Scientist: The target is the surface composition regulator of Shigella dysenteriae serotype 1, and the site is a helical surface.

Target sequence: MEHSLNSLNNFDFLARSFARMHAEGRPVDILAVTGNMDEEHRTWFCARYAWYCQQMMQTRELELEH

Starting nanobody, numbered sequentially along the chain: EVQLVESGGGLVQAGDSLRLSCTASGRSLSRSVVAWFRQAPGKEREFVSVIFMIVGLTDYADSVRGRFSISADSAKNTVYLQMNSLKPEDTAVYYCAVVDVGRIDNYRDPREYDHWGQGTQVTVSS

Colleague: All the structures and binding effects here come from prediction, not laboratory measurement.

Scientist: Would D59K in the binder's CDR2, with N106H in CDR3, make it better?

Colleague: Probably not; it looks worse, with no reliable pose. Binder Asp59 forms a salt bridge with target Arg42, which lysine would presumably repel. Binder Asn106 only grazes target Thr43.

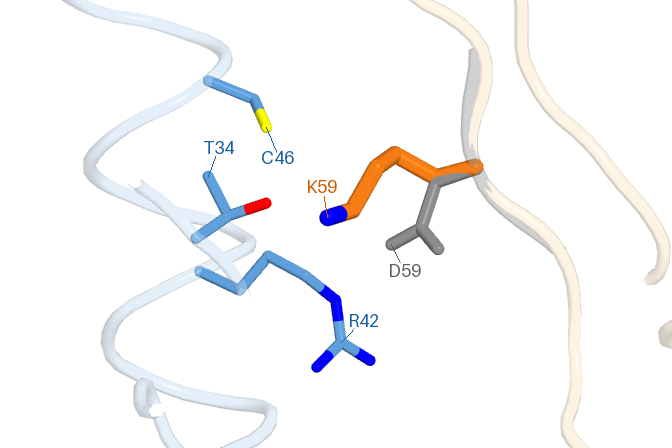
D59K overlaid on the earlier pose, with the old side chain gray, the new orange, and target Thr34, Arg42 and Cys46 blue. Each close-up shows one of several predicted models, with close polar atoms joined by dashes; the description keeps to bonds found in a majority of the models.

Scientist: Is the F52D and N106V variant predicted to be the better binder?

Colleague: No, predicted worse, and its placement is uncertain. CDR2's Phe52 covers target Cys46, Ala47 and Ala50, a nonpolar patch that probably suits a charged aspartate poorly.

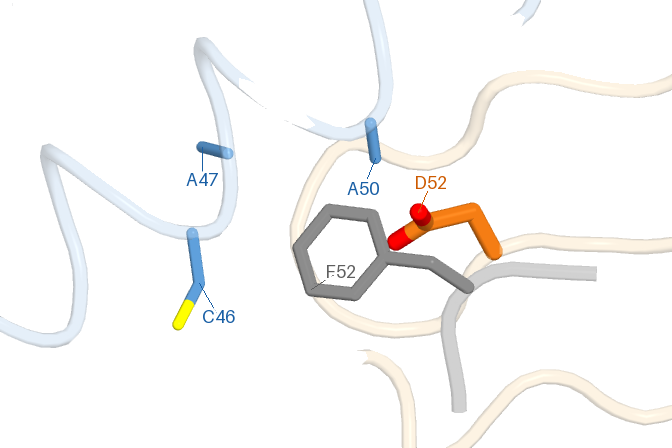
F52D beside target Cys46, Ala47 and Ala50.

Scientist: Do L57Q and V101A enhance affinity over the incumbent, our best design so far?

Colleague: No, predicted affinity is diminished, and no dependable pose emerges. CDR2's Leu57 rests on target Ile30 and Cys46, and CDR3's Val101 on target Ala50, Trp51 and Gln54. Both substitutions plausibly sacrifice hydrophobic contact.

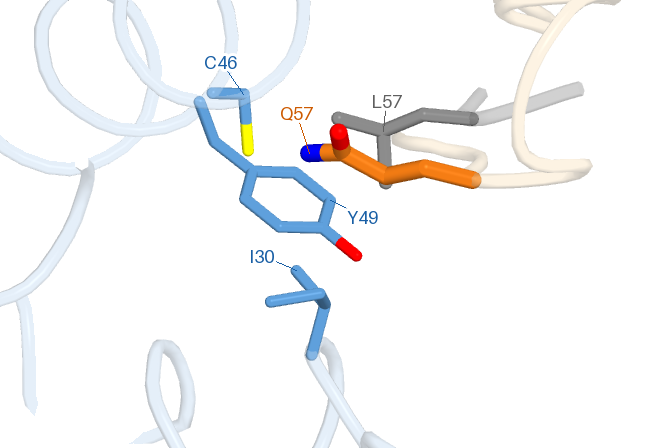
L57Q beside target Ile30, Cys46 and Tyr49.

Scientist: What do R31Y, in CDR1, and N106Y do to affinity?

Colleague: They are expected to reduce it. Binder Arg31 lies against target Gln54, but without a trustworthy pose for the tyrosines, the contacts offer no explanation.

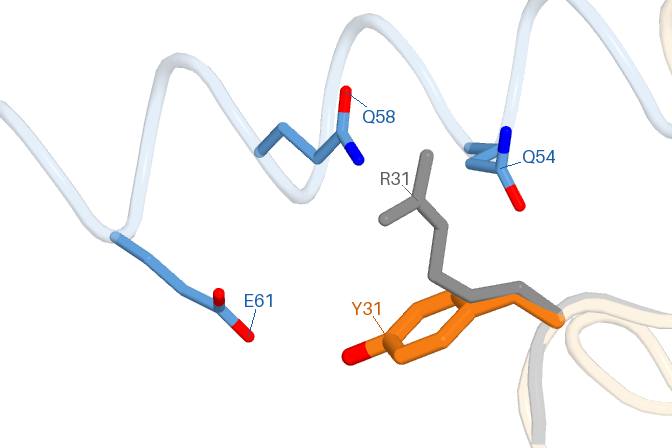
R31Y overlaid on the earlier pose, near target Gln54, Gln58 and Glu61.

Scientist: Do D59Q and Y107Q give better affinity than the incumbent has?

Colleague: No, poorer predicted affinity, with the pose unresolved. The binder gives up its salt bridge from Asp59 to target Arg42, and the CDR3 ring lying on target Thr43 and Cys46. Either loss could matter.

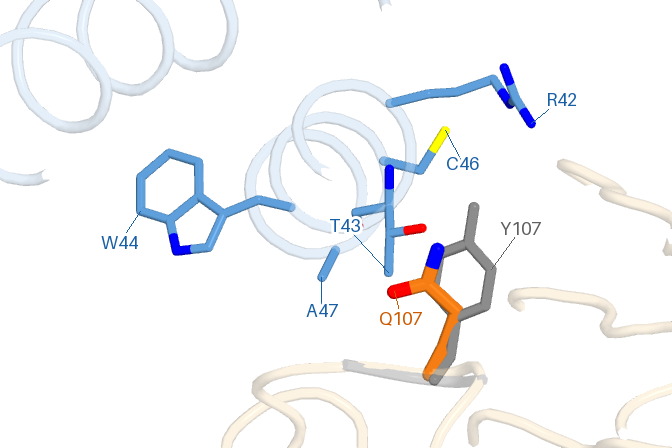
Y107Q overlaid on the earlier pose, near target Arg42, Thr43 and Cys46.

Scientist: Would G102S with R108W, both in CDR3, be preferred for engaging the target?

Colleague: No, the incumbent is modelled to bind better, and the variant has no convincing pose. Binder Gly102 just brushes target Trp51. Binder Arg108, though near the like-charged target Arg42, makes a salt bridge to Glu39 and a hydrogen bond to Thr43. Tryptophan cannot keep that bridge.

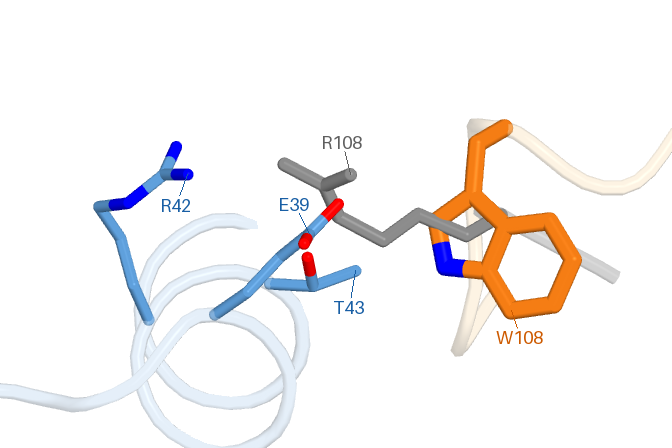
R108W beside target Glu39, Arg42 and Thr43.

Scientist: Would V55P and D59Q make the binder better?

Colleague: Probably, yes, by a large margin, so this becomes the incumbent. In CDR2, Val55 touches only target Cys53, whereas proline also reaches Tyr49 and Ala50 and may stiffen the loop. Binder Gln59 trades the salt bridge for packing against target Arg42 and Cys46, so that bridge appears dispensable here. Binder Ile54 also gains target Cys53. Neither substitution can take sole credit.

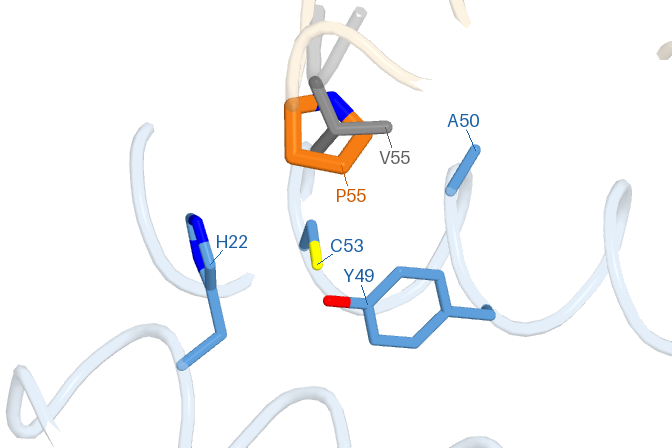
V55P beside target His22, Tyr49, Ala50 and Cys53.

Scientist: Is the Q59R and R108Y variant predicted to be better?

Colleague: No, predicted worse. Binder Arg59 keeps glutamine's packing but brings positive charge next to target Arg42, a likely penalty. Binder Tyr108 still lies on target Glu39 and Thr43, with its hydrogen bond moved from Thr43 to Glu39.

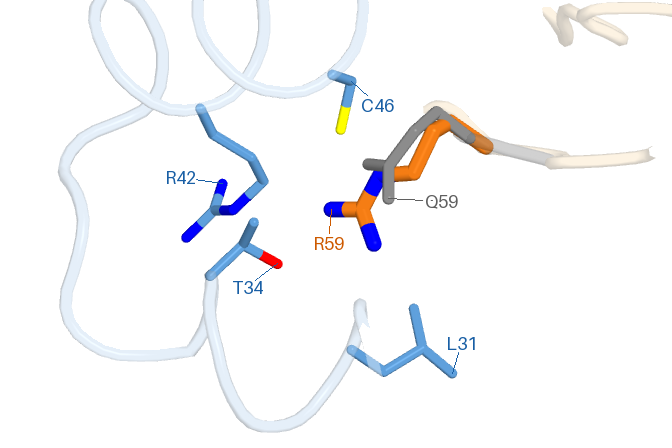
Q59R beside target Thr34, Arg42 and Cys46.

Scientist: Do R31P and G102Y enhance affinity?

Colleague: No, it is greatly diminished in the prediction, and the pose is uncertain. The incumbent's Arg31 forms a salt bridge with target Glu61, which proline cannot do. Replacing the flexible Gly102 might also disturb CDR3.

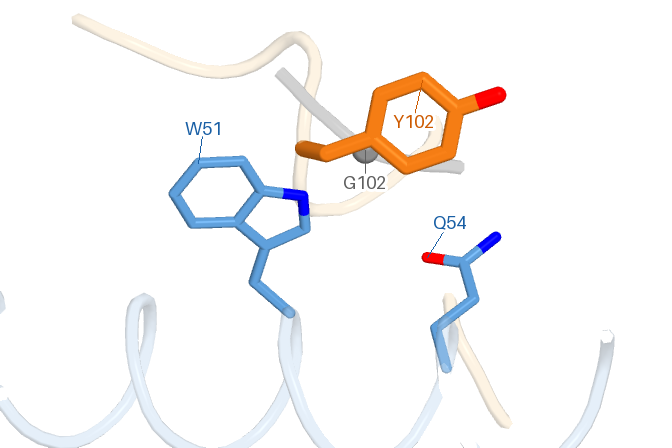
G102Y beside target Trp51 and Gln54.

Scientist: What do L57I and N106Y do to affinity?

Colleague: They sharply reduce predicted affinity. Binder Ile57 keeps target Cys46 but exchanges Ile30 for Tyr49, while Tyr106 merely skims target His3, Glu40 and Thr43. Binder Arg31 gains a backbone hydrogen bond to target Gln54. Losing Ile30 may hurt, but the contacts hardly explain so large a drop.

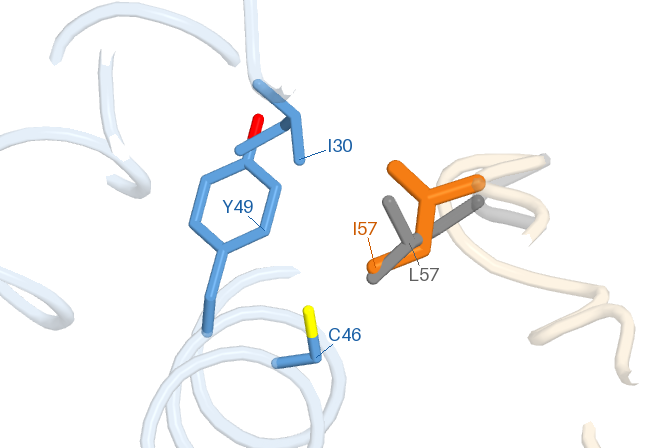
L57I beside target Ile30, Cys46 and Tyr49.

Scientist: Do F52V and Y107R give better affinity?

Colleague: No, far poorer computed affinity, with no credible pose. This step removes the binder's ring on target Ala47 and Ala50 and its ring on Thr43. Valine probably covers too little, and arginine adds positive charge near target Arg42.

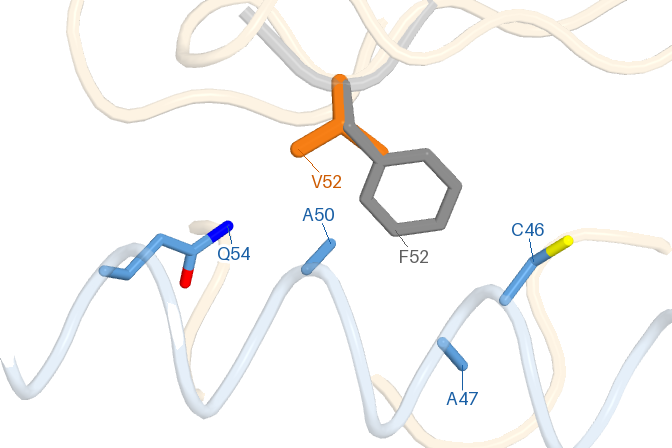
F52V overlaid on the earlier pose, near target Cys46, Ala47 and Ala50.

Scientist: Would Q59R with D105S be preferred?

Colleague: No, the incumbent is predicted to bind far better, and the variant cannot be placed reliably. CDR3's Asp105 has only glancing contact with target Thr43, Trp44 and Ala47, so I suspect repulsion between binder Arg59 and target Arg42 again.

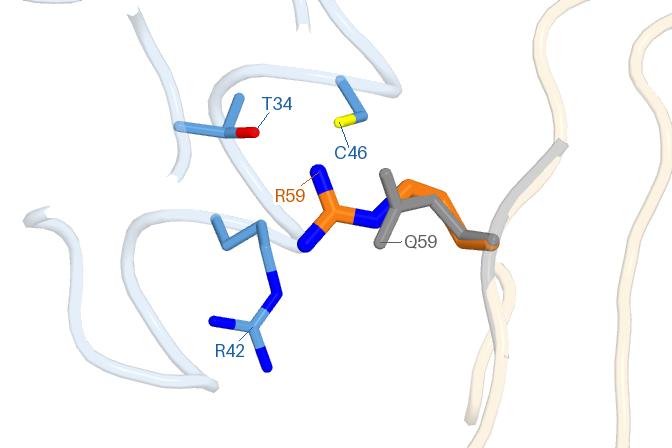
Q59R overlaid on the earlier pose, near target Thr34, Arg42 and Cys46.

Scientist: Would D105V and R108L make the binder better?

Colleague: Probably, yes, and both carry forward. Binder Val105 settles against target Trp44, which aspartate only grazes. Binder Leu108 loses arginine's hydrogen bond to target Thr43 but still packs against it and Glu39, and binder Tyr107 regains target Cys46. This stretch seems to welcome modest nonpolar side chains.

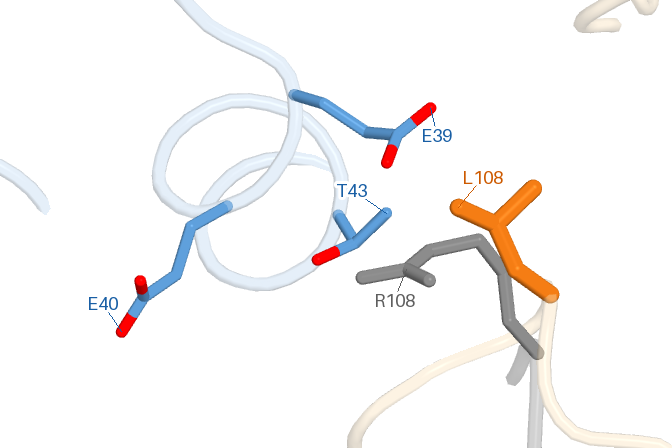
R108L beside target Glu39, Glu40 and Thr43.

Scientist: Is the V101K and G102N variant predicted to be better?

Colleague: No, predicted comparable, so the incumbent stays. Binder Lys101 keeps none of valine's steady contacts, and packing elsewhere on target Trp44, Cys46 and Cys53 thins. New polar contacts may compensate: binder Asn102 hydrogen-bonds to target Gln55, binder Ile54 makes a backbone hydrogen bond to target Gln54, and framework Asp62 pairs with target Arg42, although it also nears Glu39.

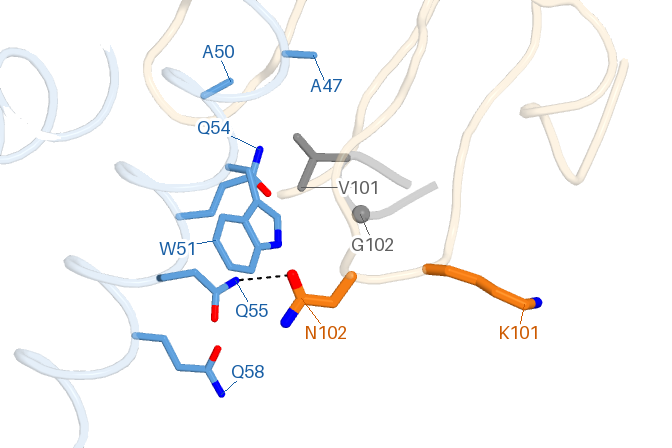
V101K and G102N beside target Ala50, Trp51, Gln54 and Gln55.

Scientist: Do I54Y and L57F enhance affinity?

Colleague: Yes, predicted affinity is enhanced, making this the incumbent. Binder Tyr54 keeps isoleucine's contacts with target Cys53, Gln54 and Met57, adding His22 and a backbone hydrogen bond to Gln54. Binder Phe57 retains target Ile30 and Cys46 and adds Tyr49 and Ala50. Together, the rings apparently cover more of this largely hydrophobic surface.

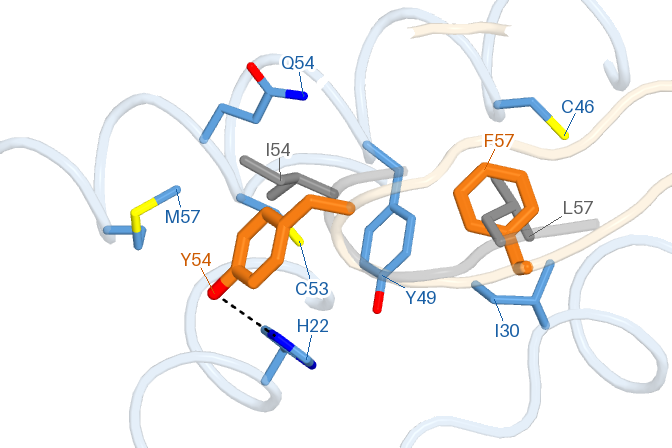
I54Y and L57F beside target His22, Ile30, Cys46, Tyr49, Cys53 and Met57.

Scientist: What do V101W and V105W do to affinity?

Colleague: They reduce it in the prediction. Binder Trp101 leaves target Ala50 and Trp51 for Met57 and Gln58, keeping Gln54, while Trp105 abandons target Trp44 for Arg48 and Trp51. Binder Phe52 also loses target Cys46. The tryptophans may be too bulky for the places the valines fill.

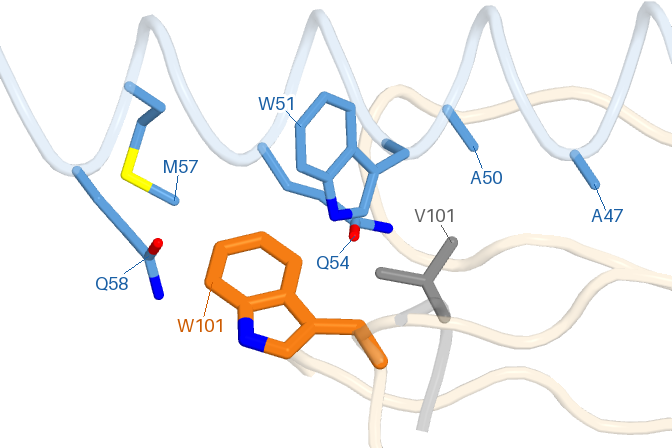
V101W beside target Ala50, Trp51, Gln54, Met57 and Gln58.

Scientist: Do T58V, in CDR2, and G102M give better affinity?

Colleague: No, poorer predicted affinity. Binder Val58, like threonine, scarcely reaches target Leu31. Binder Met102 packs against target Trp51 and Gln54, but binder Arg31 and Tyr54 lose their backbone hydrogen bonds to Gln54, and the salt bridge to target Glu61 breaks. Methionine may be crowding them out.

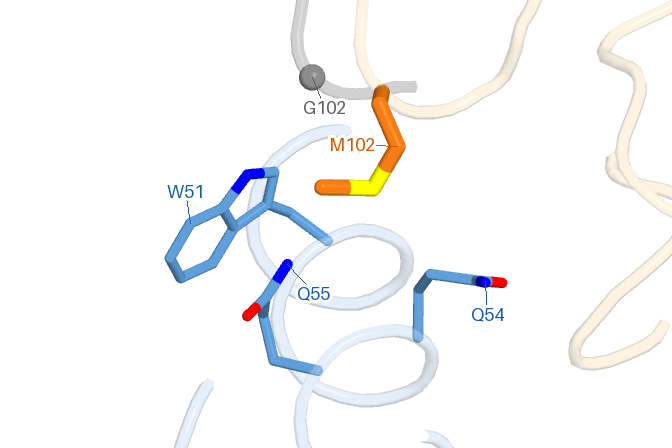
G102M beside target Trp51, Gln54 and Gln55.

Scientist: Which design is best overall?

Colleague: The one carrying I54Y, V55P, L57F, D59Q, D105V and R108L. It has a confident modelled interface and is predicted to bind far better than the start.

Final sequence: EVQLVESGGGLVQAGDSLRLSCTASGRSLSRSVVAWFRQAPGKEREFVSVIFMYPGFTQYADSVRGRFSISADSAKNTVYLQMNSLKPEDTAVYYCAVVDVGRIVNYLDPREYDHWGQGTQVTVSS

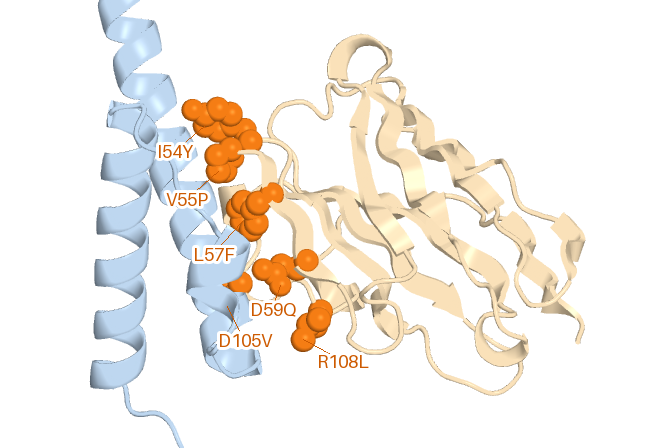
The final complex, with the target pale blue, the binder pale orange and the changed side chains as orange spheres.

Scientist: What does this target want from a binder?

Colleague: The predictions favor broad hydrophobic coverage from CDR2, with Phe52, Tyr54, Pro55 and Phe57 spread over target His22, Ile30 and the helix from Cys46 to Met57. In CDR3 they favor compact Val101 and Val105 against target Trp51 and Trp44, with Tyr107 and Leu108 over target Thr43. Polar side chains suit the edges, where binder Arg31 pairs with target Glu61, and neutral binder Gln59 lies against target Arg42 and hydrogen-bonds to Thr34.

They argue against positive charge at binder position 59, losing the rings at 52 or 107, and bulky additions at 101, 102, 105 or 106. Because every step changes two residues, each single-position preference remains an inference.